Client: How can a minibinder grip a surface where greasy side chains, exposed backbone and charged groups lie side by side? My target is a DUF1311 domain-containing protein from Parasedimentitalea marina.

Target sequence: MQADSIDDRRQCIGMSANACMEASPEGFTTIGMMQCIDSEREYWDGQLNQTYKLLKDAYKPQDAELDKMESSAPRMGPALRDMQRSWIAYRDATCDFEQSQWGGGSGGGPAVLSCLLRLTAFQSIFLLQTWSGE

Starting binder: MDDFNAFDLQLYKAMAKHFAKELKEAKKKKGKGSSSESEEEIEELEKQLSQALRKLERLLKRMENQ

Structure prediction before any mutation:
Amino acid sequence: MQADSIDDRRQCIGMSANACMEASPEGFTTIGMMQCIDSEREYWDGQLNQTYKLLKDAYKPQDAELDKMESSAPRMGPALRDMQRSWIAYRDATCDFEQSQWGGGSGGGPAVLSCLLRLTAFQSIFLLQTWSGE
Amino acid sequence: MDDFNAFDLQLYKAMAKHFAKELKEAKKKKGKGSSSESEEEIEELEKQLSQALRKLERLLKRMENQ
């Protein structure tokens, strides 16, 4: 049985990074942890960008229809864009703050990438939920 | 954000293990020849190990309260 619920997707976050780190003794060095975590972060970033494009493309004709009707209804495309821009700023600031707790030491690398992985995966799942109507 | 307990647990354990190993190796070097560079390395590794252990402790407390 495959589970596709939001909770099941959140439980999958970090699984490929952990499997990557466990695959070799070098996986638990600082560099190995960063490489493995970044690989999974890239996966979620790709999923995020793909879903964002789907939403943007779907909203474009809907907003154009509202423009044609001269409707005062809020436009979905600009709202999506503004939300995503704010999220990027929030992500970067939050993960910089997390990295700062390591005082410039080597633990900061894995820490910032783990924070980026978590936030990117959550945002990817949020947009996927929005796209699918869940 | 706390729904990542399993991954975070493994990450902080791995960091603690890694820094503890590096600290042990750094202390062996100091015992064979003391230098200010060796002392700075030991201090930094102690800070990193301490941070990893604090993160682990806070995570375990959150898991107990769920």

Consultant: It has to bury the greasy parts while giving partners to the polar groups it covers, using its two helices and an N-terminal loop. Every structure and binding effect here comes from a prediction model's assessment of the interface, and none from measurement.

Client: The first trial mutates the binder with A14G/A52L. What happens?

Consultant: The pair is predicted to bind much more weakly. Binder A14, in helix 1, rests against target F28, and A52, in helix 2, against target W102. Glycine may loosen the helix and leucine may crowd the tryptophan, but the variant has no reliable pose and neither mutation can be singled out.

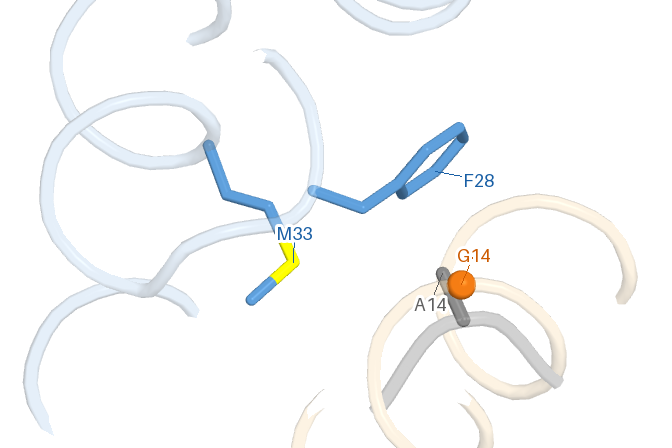
A14G near target F28 and M33, with the old side chain gray, the new one orange and target residues blue. Here and below, any dashes link polar atoms that lie close in one sampled model; the text counts only contacts that most of the models share.

Client: What about F7M, in helix 1?

Consultant: Predicted affinity is lower. Binder F7 lies among target G14, A17, N18, M21, I37 and L117. The variant's placement is uncertain, but a flexible methionine probably fills this hollow less well than a flat ring.

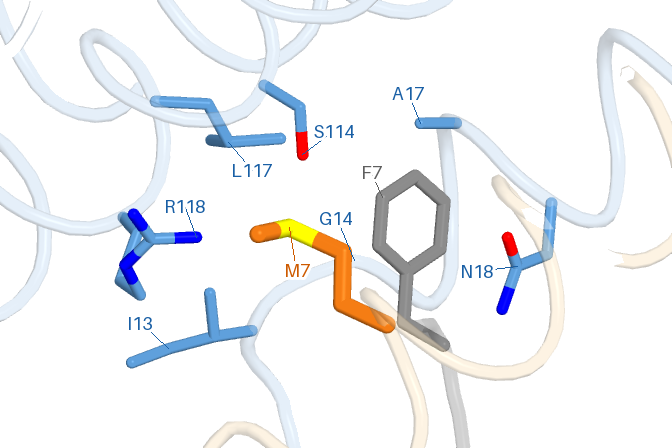
F7M beside target G14, A17, N18 and L117.

Client: And Q10R/F19L, both in helix 1?

Consultant: That is expected to be a far weaker binder. Binder Q10 only grazes target N18, while F19 covers target G107. With two mutations and no dependable pose, this trial cannot say which is responsible.

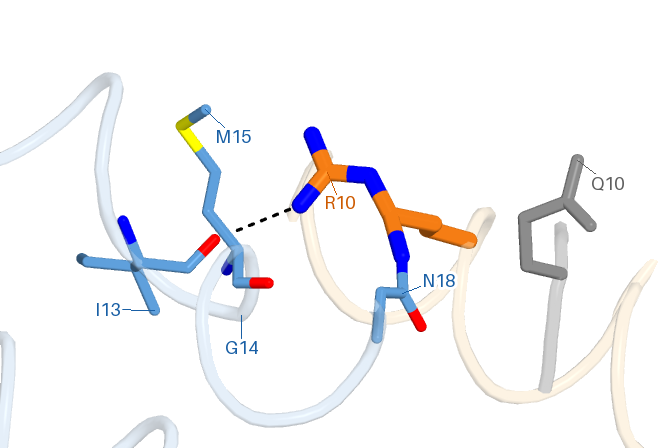
Q10R near target I13, G14, M15 and N18.

Client: How does F4E/A14S fare?

Consultant: Predicted affinity is essentially unchanged. In the binder's loop, F4 touches target I13 and R118, whereas glutamate lies against target F122. Serine keeps alanine's contact with target F28. Binder D3 and Q10 gain some packing while F7 loses some, so the effects may cancel. We keep the starting sequence as the working design.

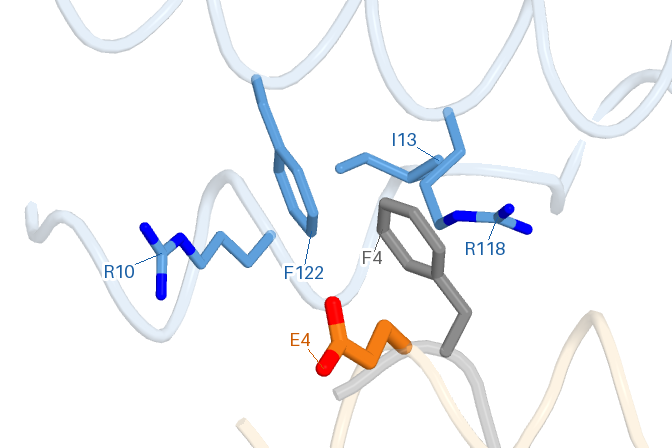
F4E with target R10, I13, R118 and F122.

Client: Next is F7Y/H18G.

Consultant: It is inferior by the score. Tyrosine adds a hydroxyl to the ring in the hollow, and glycine removes the helix 1 histidine that touches target T29. Either could cost something, and the pose is too uncertain to decide.

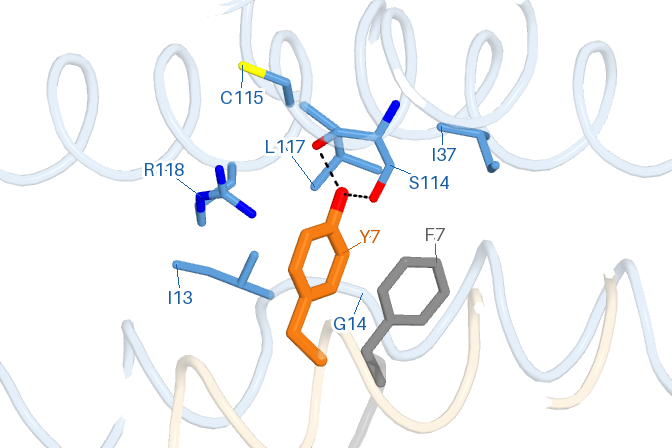
F7Y among target I13, G14, I37 and L117.

Client: What does Q48Y do in helix 2?

Consultant: It is predicted to destabilize the complex severely. Binder Q48 hydrogen bonds to the backbone of target W102 and G107 and sits against G105. No trustworthy pose emerges for tyrosine, but its bulky ring is unlikely to reproduce the bonds of a slim amide.

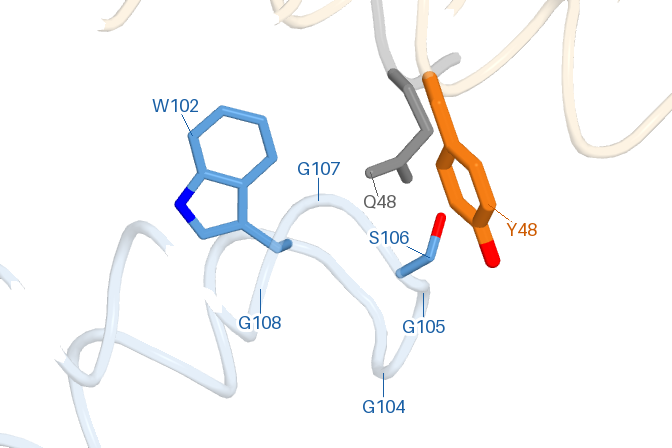
Q48Y beside target W102, G105, S106 and G107.

Client: And F19L by itself?

Consultant: Predicted affinity falls sharply, so this mutation could account for the Q10R/F19L result. Target G107 has no side chain, leaving backbone for the binder's ring to lie on. Branched leucine presumably covers it poorly, though its placement is unresolved.

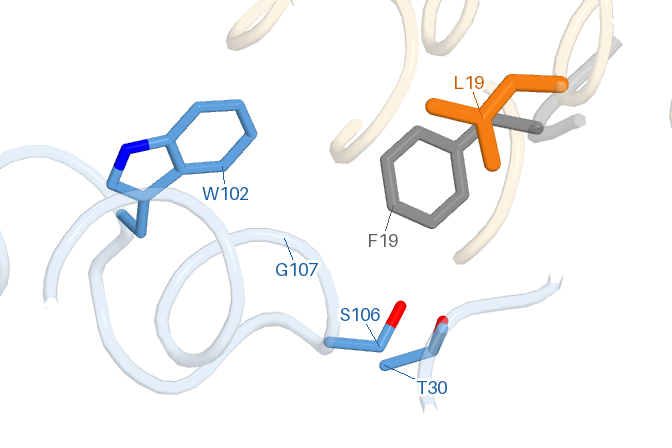
F19L near target T30, W102, S106 and G107.

Client: Suppose helix 1 carries M15Y.

Consultant: It is predicted to bind more weakly. Binder M15 fits between target M33, W102 and P110. Methionine can bend to suit such a space, and a rigid ring perhaps cannot, although there is no firm pose to confirm that.

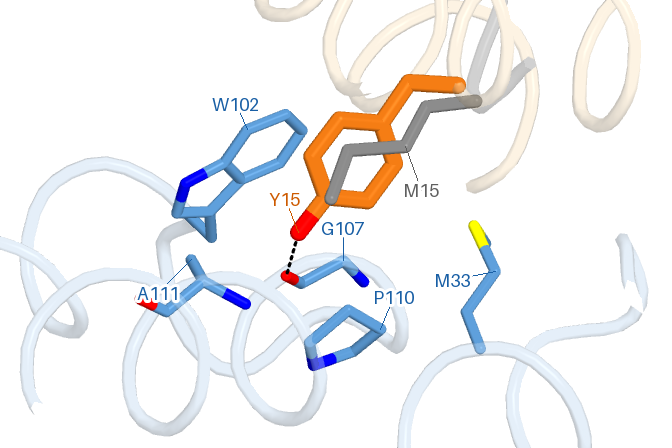
M15Y among target M33, W102, G107 and P110.

Client: What comes of F7K/M15S?

Consultant: A much weaker binder is expected, with no convincing pose. Lysine brings charge to the largely nonpolar hollow around binder F7, and serine is too short to fill the space of M15. Both plausibly contribute.

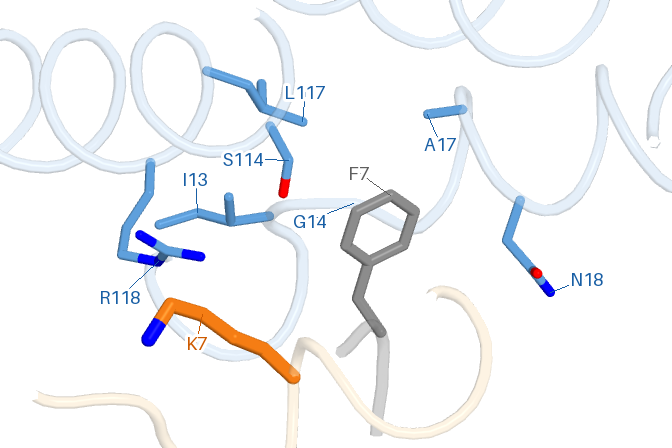
F7K, laid onto the earlier design's pose, near target G14, A17, N18 and L117.

Client: How about K47Q, in helix 2?

Consultant: This one is superior by the score and becomes the working design. Neither lysine nor glutamine makes lasting contact with the target, so the contacts do not explain the gain.

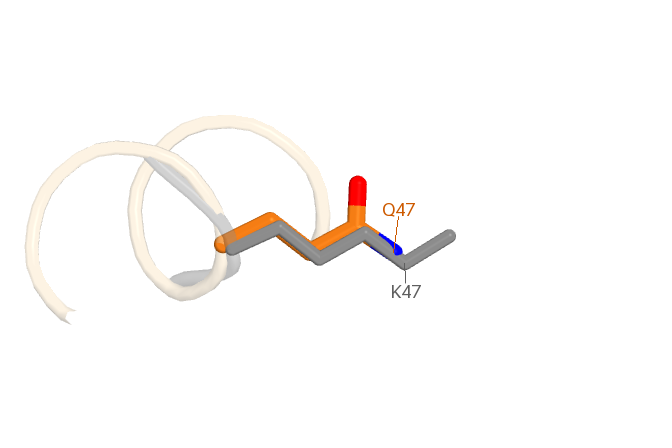
K47Q, with no target residue close enough to be drawn.

Client: With that in place, what does F7Y do alone?

Consultant: Predicted affinity is far lower, and the pose is unreliable. The only addition is a hydroxyl, which may lack room or a bonding partner near target I37 and L117. Together with F7M, this suggests the hollow selects for both shape and nonpolar character.

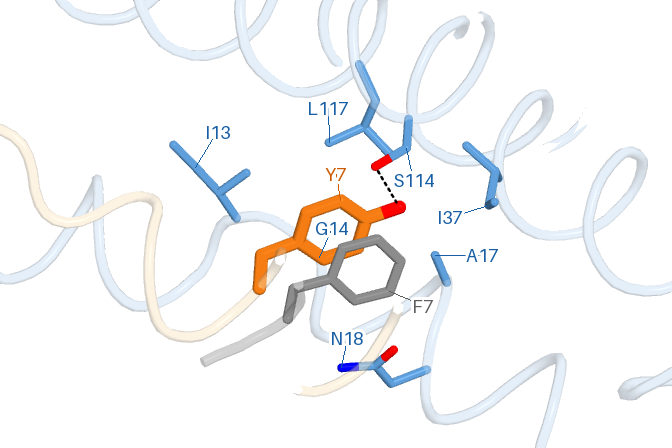
F7Y beside target G14, A17, I37 and L117.

Client: And F4M/L11P?

Consultant: They are predicted to destabilize the complex greatly, leaving no credible pose. Binder F4 loses its ring by target I13 and R118, while L11 only brushes target M33, I37, P110 and S114. I suspect the proline, which lacks the backbone NH that helix 1 needs, but it is not tested alone.

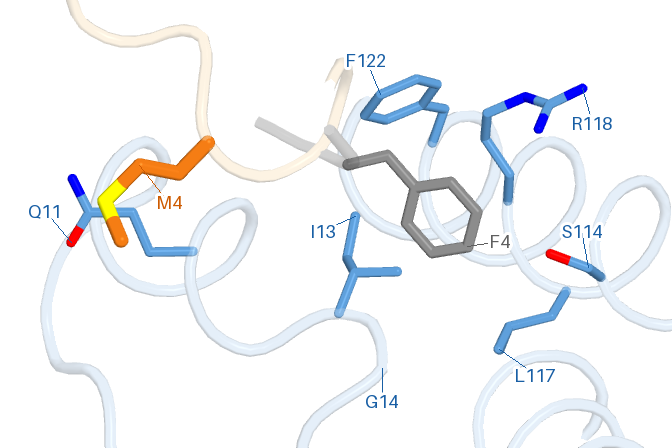
F4M, laid onto the earlier design's pose, near target I13, R118 and F122.

Client: What is the outcome for M15V?

Consultant: It is far inferior by the score. In the working design, binder M15 reaches target M33, W102, G107 and P110. Valine's placement is uncertain, but it is short, branched and less suited to a helix. Since tyrosine also scores lower, reach and flexibility seem to matter beyond greasiness.

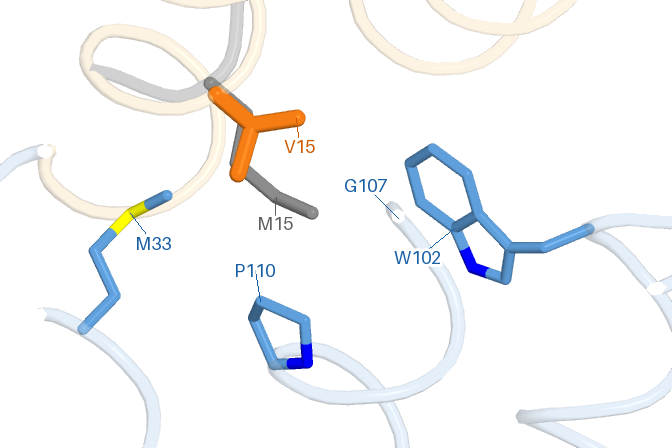
M15V with target M33, W102, G107 and P110.

Client: The next trial is Q10F.

Consultant: It is predicted to bind more tightly, and we carry it forward. Where glutamine only skims target N18, phenylalanine settles against N18, M21, E22 and F28. Binder L11 also gains packing with target I37, though H18 loses its contact with target T29. Covering the nonpolar surface of M21 and F28 is the likely benefit.

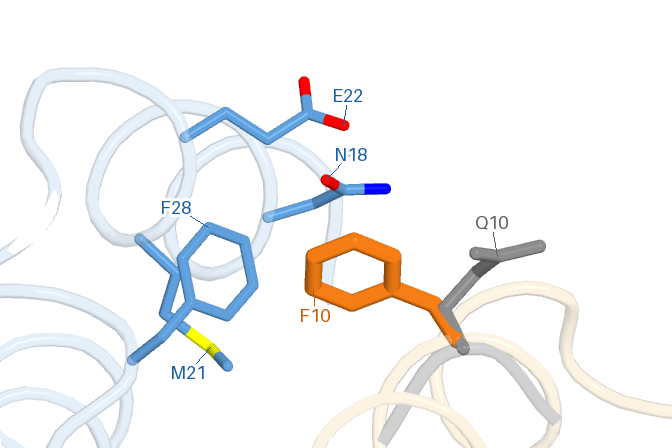
Q10F beside target N18, M21, E22 and F28.

Client: What about N5T/Q51M?

Consultant: Predicted affinity is higher, so both join the working design. In the binder's loop, N5 has no stable contact, but threonine meets target I13, R118 and F122, and D3 gains a backbone hydrogen bond to R118. In helix 2, methionine gives up glutamine's bond to the backbone of target Q101 but stays against W102. Either mutation could supply the gain.

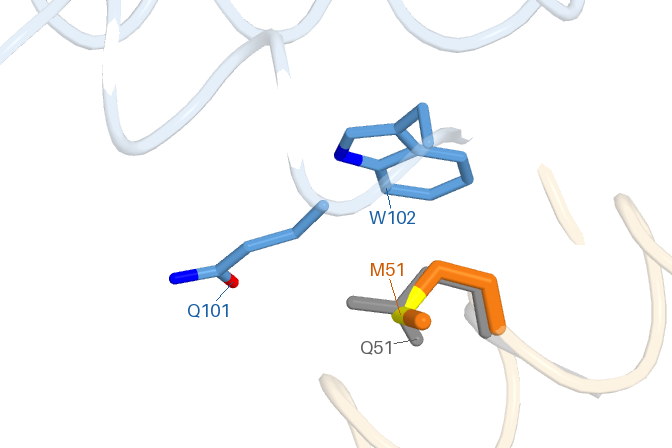
Q51M next to target Q101 and W102.

Client: Does M1S change anything?

Consultant: The score is about level, and the mutation is not kept. Neither residue at the binder's N-terminal tip engages the target consistently.

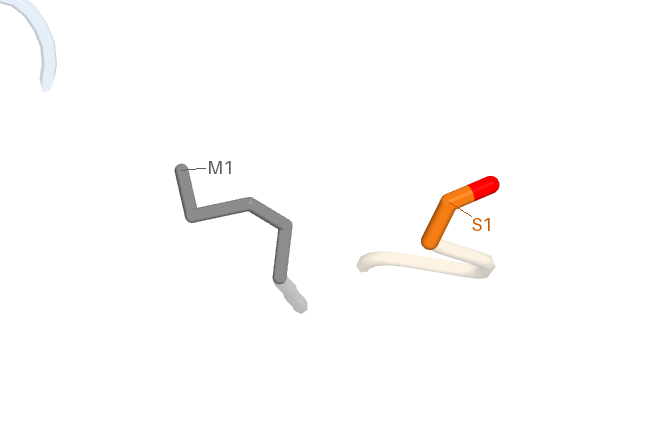
M1S, with the old binder laid onto the new pose and no target residue near enough to draw.

Client: And D3G, in the same loop?

Consultant: Predicted affinity hardly moves, so D3 stays. Its backbone hydrogen bond to target R118 gives way to faint contact with R118 and F122. Elsewhere, binder F19 gains packing with target T30 while H18 loses a hydrogen bond to it. The aspartate appears dispensable.

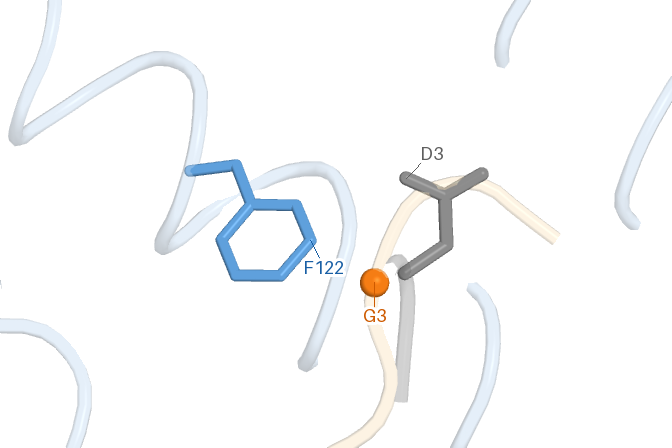
D3G near target F122.

Client: What follows from M51H?

Consultant: It is expected to be a weaker binder. Histidine still touches target W102 and adds contact with Q101, but binder K55 loses its salt bridge to target E98 and its hydrogen bond to Q101. Disturbing that neighbor probably costs more than the new contact returns.

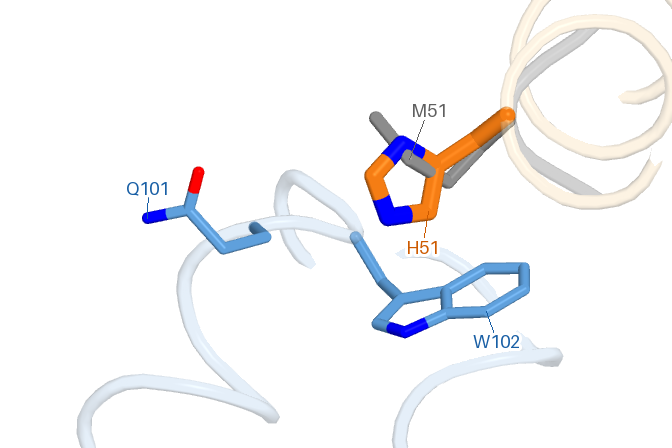
M51H beside target Q101 and W102.

Client: How does Y12F, in helix 1, compare?

Consultant: It is roughly equal by the score and is not adopted. Removing the hydroxyl ends a hydrogen bond to target E98, while the ring now rests on target W102, apparently an even exchange.

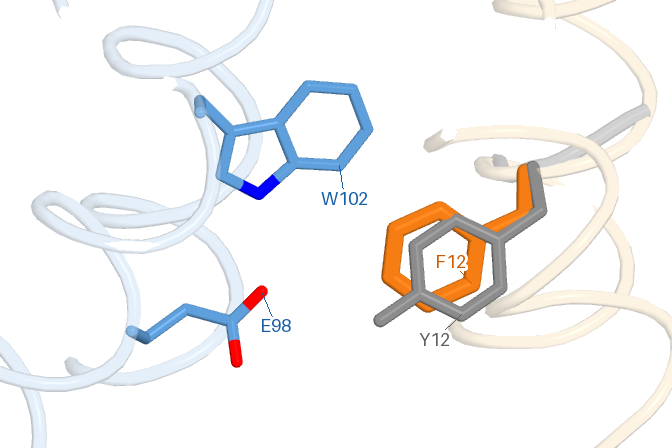
Y12F with target E98 and W102.

Client: Which design comes out best overall?

Consultant: The one carrying N5T/Q10F/K47Q/Q51M. It is predicted to bind far more tightly than the start, with a confidently modelled interface.

Its sequence is: MDDFTAFDLFLYKAMAKHFAKELKEAKKKKGKGSSSESEEEIEELEQQLSMALRKLERLLKRMENQ

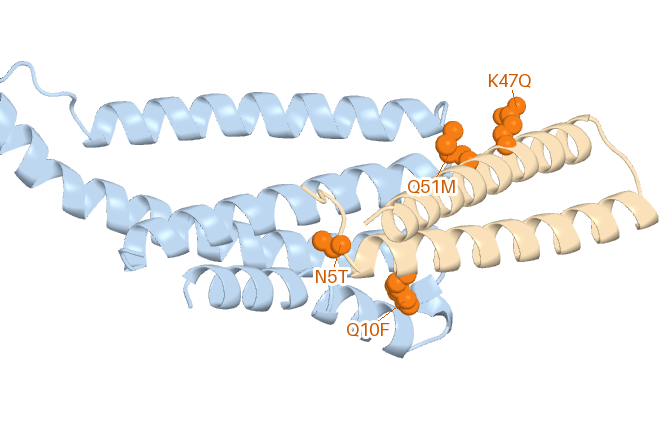
The final complex, with the target pale blue, the binder pale orange and side chains that differ from the start as orange spheres.

Client: So what does this target want from a binder?

Consultant: The predictions favor a well-fitted nonpolar face on helix 1. That means phenylalanine at binder position 7 in the hollow by target I37 and L117, another at 10 over target M21 and F28, and one at 19 on target G107. Position 15 suits a flexible methionine between target M33, W102 and P110.

On helix 2, they favor Q48 bonding to the target backbone around G107, with A52 and M51 against target W102 and K55 free to reach target E98 and Q101. The best model also pairs binder D8 with target R118 and lays T5 against target I13 and F122, though neither is tested alone. Glutamine at 47 is preferred for reasons the contacts leave open, while positions 1, 3 and 12 tolerate the changes tried.

Avoid methionine or tyrosine at 7, valine or tyrosine at 15, leucine at 19, tyrosine at 48, histidine at 51 and, on less direct evidence, proline within helix 1.